# A minibinder against the flavin prenyltransferase UbiX

The target is the bacterial flavin prenyltransferase UbiX.

Target sequence: MANYVIAISGASGAIYGVTLLEYLLKQKHRVYLVLSRSARVIIRGELGREWGHHFSETLEILNRTYAGHHLVYCDENDMSAPISSGSVPTQGMVVAPCSMKTLAGIAHGFSSNLIGRAADVTMKERRPLILIPRETPLHRVHLKNMLTVSEMGVTLLPAMPGFYNKPQSINDLVYFVVARALDLLGLKNELSPRWTVS

Starting binder sequence: GFKEALELSNMFIDVIQNAKDLDDAEARFKKRFLDFLKKHYGDKAVKKYEDYSKEEIADTILDLTFGSPDALDDFEDEFFNN

Predicted structure:
């Protein structure tokens, strides 16, 4: 059993974060989960899942939904949560999806919530930090922030451009992105074939 | 299609990991993107974009990689329907 941090922020692509979360829980790992406020709305709209409206309601729902698993759901406003400290061992952190607001905060050291704080801890401890950005519209300032986090040793993992009307391609796309995130965390997995690019 | 999406994503990763600064990233994007267009969409696509600035090419790549779910499909339709 290892410990992982999963953050789901307010961008499209909640399926990537939820699929990664559920895979790690099924593999009997401990997952520290943080949700941004808007993540619950996006999860409801994209996945049809009711995760509640407030921390205590979400906590009750997730403890019931993932009963028997090692899920630790953390309040985004709780700056004293276990993942705010480098002394709590983790194997890495994934922000999936990652809004460009969250990415900008990481790039510039603004730790105004637990997602940003846990990312800072992850970088300070030299643990893998993987961001799966999703945003529209995008422009040159966003590219500059992406270069900044990459220079800091953060891994940017694109969530593939959309063509979700191909049934096999939809499942392959999600599992491919999740498998790549697991590889970057150092987890061997058989979720998806590995494509060669050269 | 899926293969083109994968290659575009890997190009983005390679450029971001290896570029010295923003100007270098944009220059690398332009070179890599024109090669990608030639490979997958032919000389018509290259002709359209070869006179674009590196900044315009970078914006195009960002939209295709991180933007709307339909962005790549809409991009490809231009070269198959015209």

Every structure and every change in binding described here is a computed prediction, with nothing measured in the lab.

## Binder helices 5 and 4

The first design changes aspartate 73 to glutamate in binder helix 5, and the predicted hold on the target is essentially unchanged. Asp73 rests against the target's Phe163, whereas the longer Glu73 only grazes the target's Asn165. Elsewhere, binder Leu22 picks up a contact with target Lys144. A carboxylate is a poor partner for the face of an aromatic ring, so there is probably little to lose in leaving Phe163. The starting sequence remains the working design.

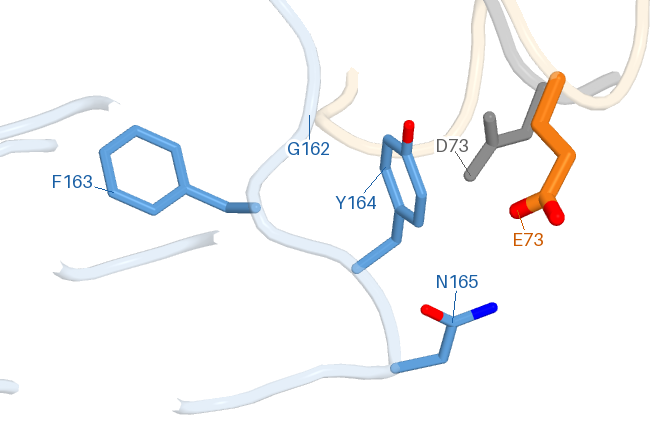
Aspartate 73 to glutamate, with the old side chain in gray, the new one in orange, and target Gly162, Phe163, Tyr164 and Asn165 in blue. Dashes in these pictures mark polar contacts in a single prediction; the text follows the consensus of the predictions, so the two can differ.

For leucine 72 to phenylalanine, one position back in the same helix, the prediction is a gain in binding. Both side chains lie against Pro161 in a target loop, so the partner stays the same while the chemistry changes. Aromatic rings stack well on proline, and the broad face of phenylalanine plausibly covers it better than the branched tip of leucine. Binder Phe2 also gains a contact with target Phe176, so some of the benefit may come from a small resettling of the interface. Phe72 joins the working design.

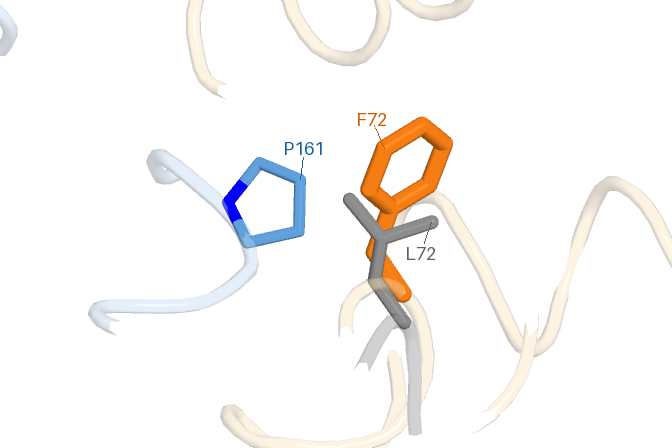
Leucine 72 to phenylalanine, beside target Pro161.

Changing aspartate 59 to glutamate in helix 4 moves modelled binding upward from the working design. Asp59 scarcely reaches the target's His139 and Arg140. With one more methylene, Glu59 lies along His139 and forms a hydrogen bond to the backbone of Arg140. The target passes from loop into helix here, and backbone amides at the start of a helix are good partners for a carboxylate. Since the charge is the same, reach is the likely explanation. Glu59 is carried forward with Phe72.

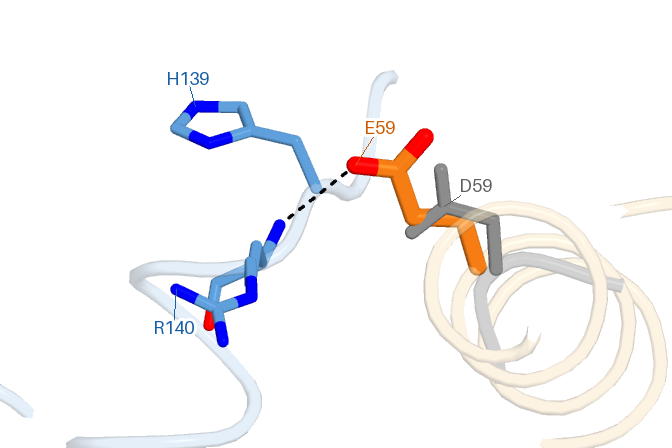
Aspartate 59 to glutamate, with target His139 and Arg140.

## Binder helices 1 and 2 and the surface around target Arg140

The design with isoleucine 13 to valine, in helix 1, is expected to keep about the affinity of the working design. Ile13 touches both Leu156 on a target strand and the target's nearby Pro158. Valine, one carbon shorter, retains only Pro158. That suggests the reach from this position to Leu156 contributes little. With no advantage to the replacement, Ile13 stays.

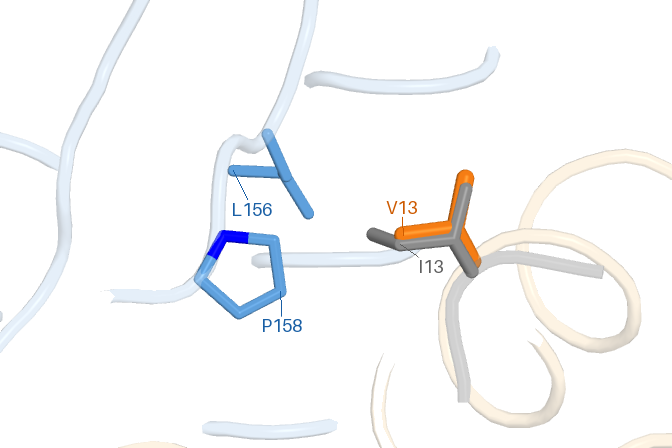
Isoleucine 13 to valine, with target Leu156 and Pro158.

With phenylalanine 29 to leucine in helix 2, the predicted hold is neither clearly firmer nor looser than that of the working design. Phe29 sits against target Leu143, which Leu29 only brushes, while binder Ile16 gains a contact with that same leucine. One hydrophobic contact appears to stand in for another, which could explain the even result. The working design keeps Phe29.

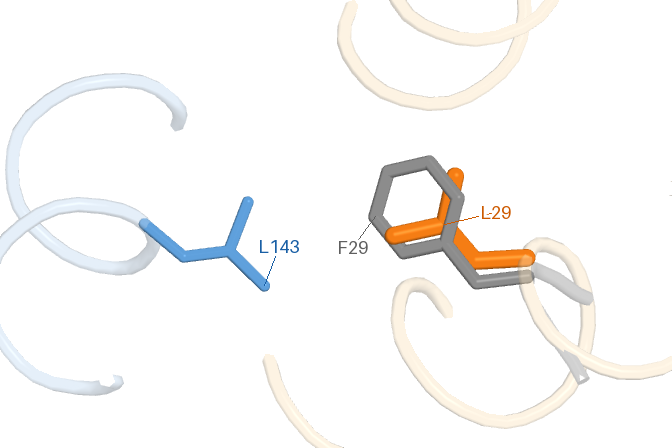
Phenylalanine 29 to leucine, near target Leu143.

When the replacement is glutamate 26 to leucine, also in helix 2, the binder's computed hold is much weaker. Glu26 lies against target Arg140 and forms a salt bridge with it. Leucine cannot pair with the charge and makes only glancing contact with target Arg140 and Leu143. Binder Glu55 trades its packing against Arg140 for a salt bridge, but that evidently does not compensate. The arginine seems to need an acidic partner at this particular position, and Glu26 is retained.

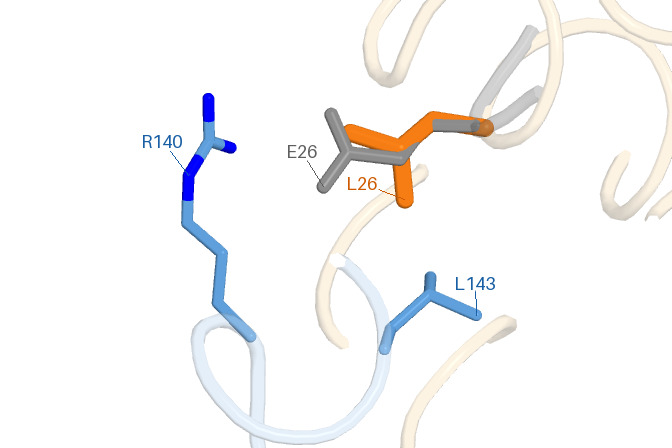
Glutamate 26 to leucine, with target Arg140 and Leu143.

The prediction for glutamate 55 to histidine, in helix 4, is a large loss of binding. In the working design, Glu55 rests against target Arg140, alongside the acidic residues of binder helix 2. The histidine design yields no reliable placement on the target, so there are no new contacts to read. A reasonable inference is that a flexible, negative side chain suits the arginine far better than a stiffer, mostly neutral ring. The replacement is dropped.

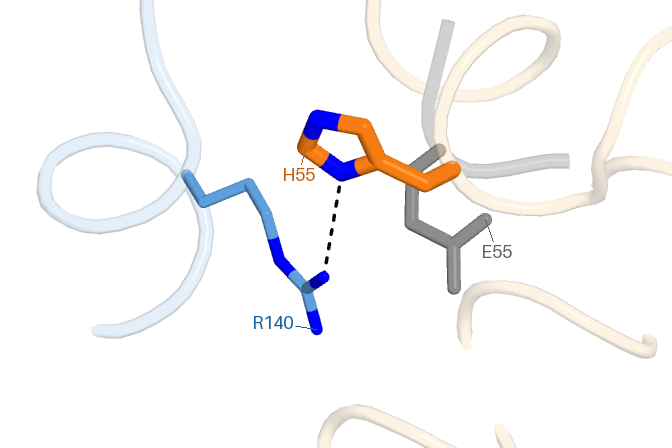
Glutamate 55 to histidine, near target Arg140.

Back in helix 2, the design with alanine 25 to tryptophan is predicted to lose a great deal of affinity. The methyl group of Ala25 sits directly against Leu147 on the target helix. With tryptophan, the complex cannot be modelled with confidence. Where an alanine already reaches the target there is probably no room for an indole, which could push the partners apart or disturb the binder's own fold. Ala25 stays.

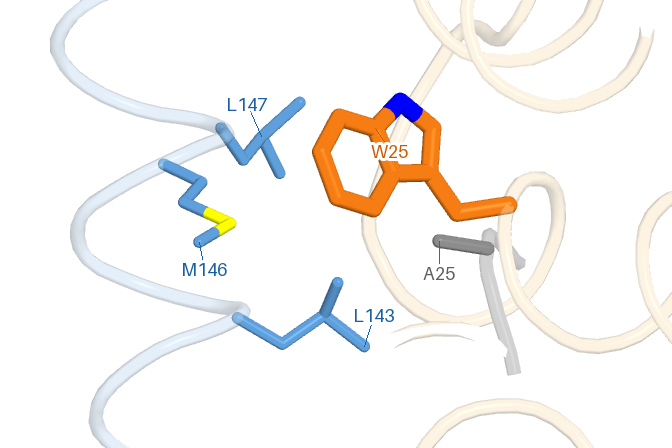
Alanine 25 to tryptophan, with target Leu143, Met146 and Leu147.

## The binder's loop after helix 4 and its N-terminus

Changing glycine 67 to alanine, in the loop between helices 4 and 5, leaves the modelled hold looser than that of the working design. Gly67 makes a backbone hydrogen bond to target Arg134. Ala67 loses it and merely skims target Arg134, Glu135 and Thr136, although binder Phe66 gains a contact with target Leu138. Glycine can adopt backbone angles and approach distances that other residues find difficult, so even a methyl group may shift the loop out of bonding position. The glycine is kept.

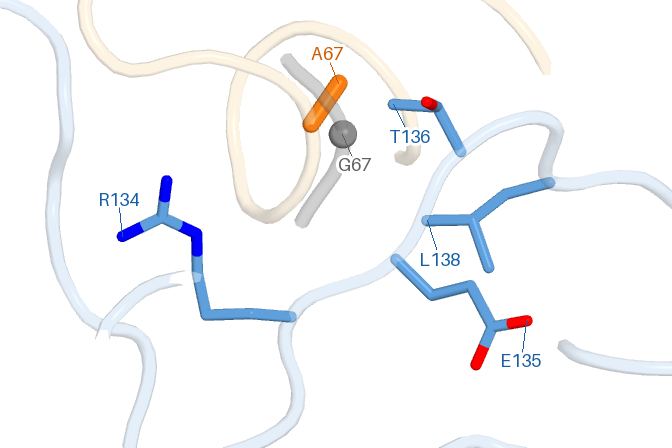
Glycine 67 to alanine, with target Arg134, Glu135, Thr136 and Leu138.

In the design with proline 69 to alanine, further along that loop, the predicted hold on the target is far weaker. The backbone of Pro69 forms a hydrogen bond with the backbone of target Gly162, while Ala69 bonds to the backbone of target Phe163 instead. Exchanging one hydrogen bond for another hardly explains so large a drop. Proline restricts the backbone, however, and it may hold this loop in a shape that fits the target. Pro69 remains in the working design.

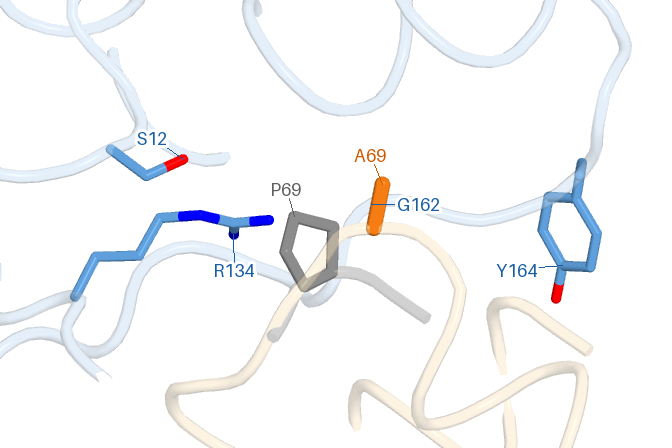
Proline 69 to alanine, with target Ser12, Arg134, Gly162 and Tyr164.

For phenylalanine 2 to isoleucine, at the start of helix 1, the computed result is a large loss of binding. Phe2 spans a hydrophobic patch formed by target Met160, Leu173 and Phe176. Ile2 keeps Leu173 and finds target Phe163 but gives up the other two, and binder Ile13 loses its contact with target Leu156. Hydrophobicity alone seems insufficient here, with the patch probably favoring the length and flat surface of a ring. Phe2 is retained.

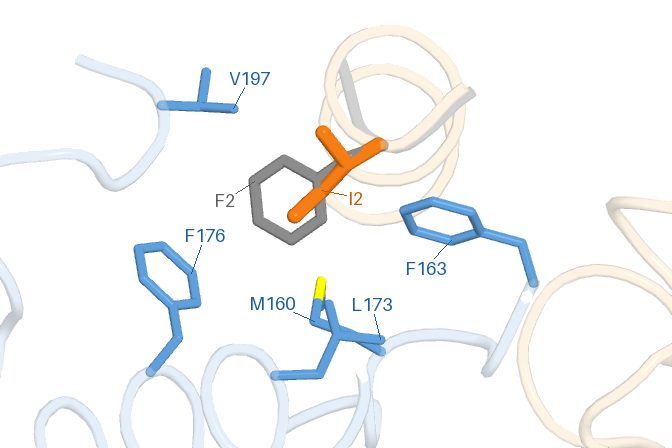
Phenylalanine 2 to isoleucine, with target Met160, Phe163, Leu173, Phe176 and Val197.

## The target helix around Leu143 and the loop before it

With phenylalanine 29 to alanine in helix 2, predicted binding moves upward relative to the working design. Ala29 gives up the ring's contact with target Leu143 and makes no consistent contact of its own. Binder Ile16, however, now lies against target Leu143, Met146 and Leu156. Two other contacts disappear, those of binder Phe12 with target Met146 and binder Leu6 with target Val197.

The benefit therefore looks indirect. Removing bulk at position 29 may let Ile16 settle more fully onto the target. This reading also fits leucine at the same position, which removes less bulk, adds only Leu143 to the partners of Ile16 and brings no predicted gain. Ala29 enters the working design alongside Glu59 and Phe72.

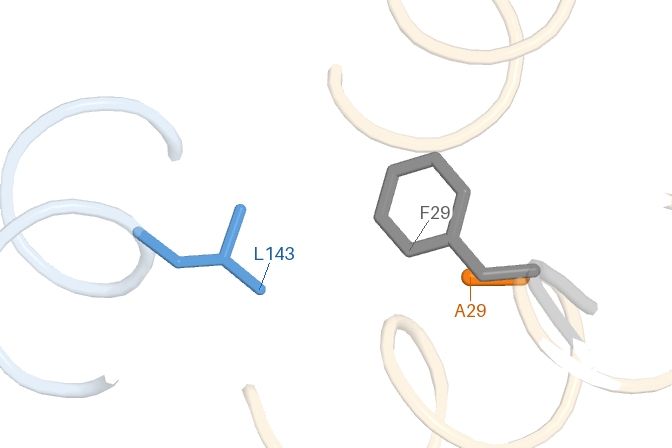
Phenylalanine 29 to alanine, near target Leu143.

The design with leucine 22 to aspartate, earlier in helix 2, is expected to lose much of the working design's affinity. Leu22 fits against target Arg140, Leu143 and Leu147, along one face of the helix. No dependable bound arrangement emerges for the aspartate design. Although an acid might seem suited to the nearby arginine, this position also covers two leucines, and burying a short, charged side chain against them is probably costly. Leu22 stays.

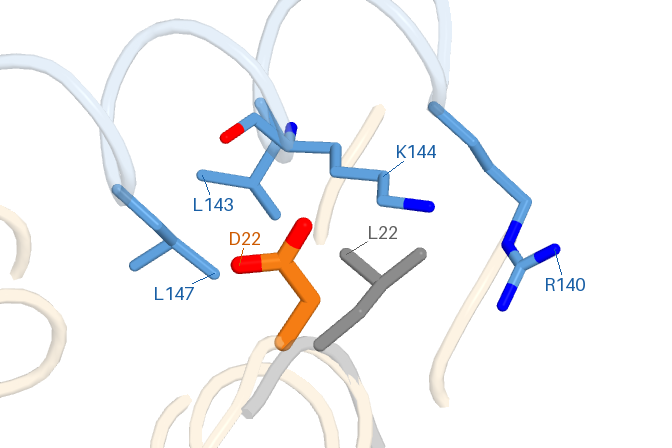
Leucine 22 to aspartate, laid onto the earlier design's pose, with target Arg140, Leu143, Lys144 and Leu147.

Judged against the working design, isoleucine 16 to phenylalanine in helix 1 gives a much looser predicted hold. Ile16 nests among target Leu143, Met146, Leu147 and Leu156. The position of the phenylalanine design on the target is too uncertain to assign contacts. The likely difficulty is shape, since a larger, rigid ring may not fit a site that already surrounds isoleucine closely. The replacement is not kept.

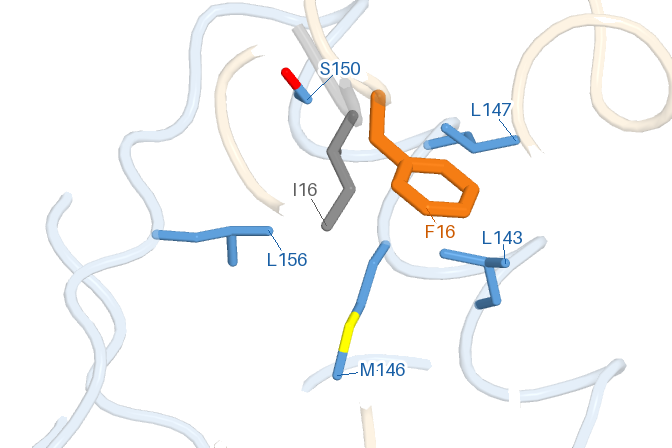
Isoleucine 16 to phenylalanine, laid onto the earlier design's pose, with target Leu143, Met146, Leu147, Ser150 and Leu156.

With glycine 67 to proline, in the loop after helix 4, the binder's modelled hold is far weaker. Gly67 supplies the backbone hydrogen bond to target Arg134, and the proline design gives no trustworthy complex to compare with it. Proline lacks an amide hydrogen, adds bulk and tightly limits backbone angles. Taken with the milder loss for alanine, this suggests that the loop depends on the small size or conformational freedom of glycine. Gly67 is retained.

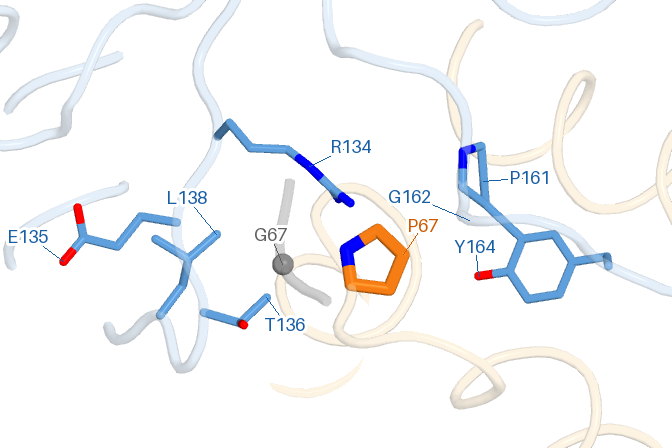
Glycine 67 to proline, with target Arg134, Glu135, Thr136, Leu138, Pro161, Gly162 and Tyr164.

## The interface as a whole

The best design overall carries leucine 72 to phenylalanine, aspartate 59 to glutamate and phenylalanine 29 to alanine. It is predicted to bind far better than the starting design, and its interface is modelled with confidence.

Final binder sequence: GFKEALELSNMFIDVIQNAKDLDDAEARAKKRFLDFLKKHYGDKAVKKYEDYSKEEIAETILDLTFGSPDAFDDFEDEFFNN

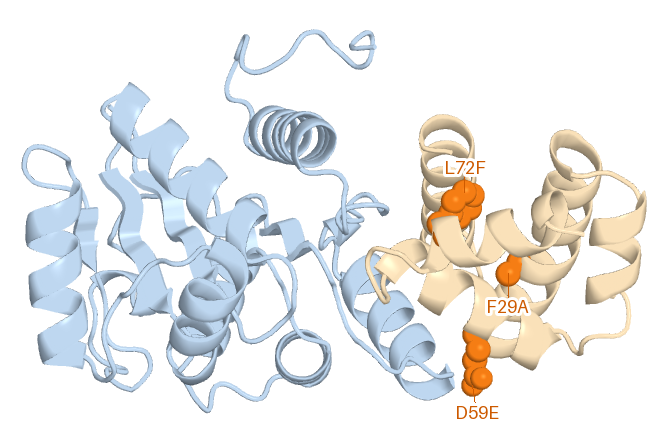
The whole final complex, with the target in pale blue, the binder in pale orange and the side chains that differ from the start as orange spheres.

The predictions favor a binder that covers the target's Leu143, Met146 and Leu147 with closely fitted nonpolar side chains: isoleucine at 16, leucine at 22 and alanine at 25. Alanine at 29 is preferred over larger residues, apparently because it leaves room for Ile16. Binder Phe12, Leu62 and Phe66 also contact this surface, although no replacement tests them. Aromatic rings are favored at binder position 2, against target Met160, Leu173 and Phe176, and at 72, against target Pro161.

Around target Arg140, the predictions favor acidic binder residues. Glu26 and the untested Asp23 form salt bridges, Glu55 lies against the arginine, and Glu59 is long enough to reach its backbone. The binder's loop meets the target largely through backbone hydrogen bonds and does best with glycine at 67 and proline at 69. Conservative replacements at binder positions 13 and 73 make little predicted difference.

The changes to avoid, by these predictions, are large rings at binder positions 16 and 25, an acid at 22, loss of the acid at 26 or 55, loss of the ring at 2, and replacement of the loop's glycine or proline.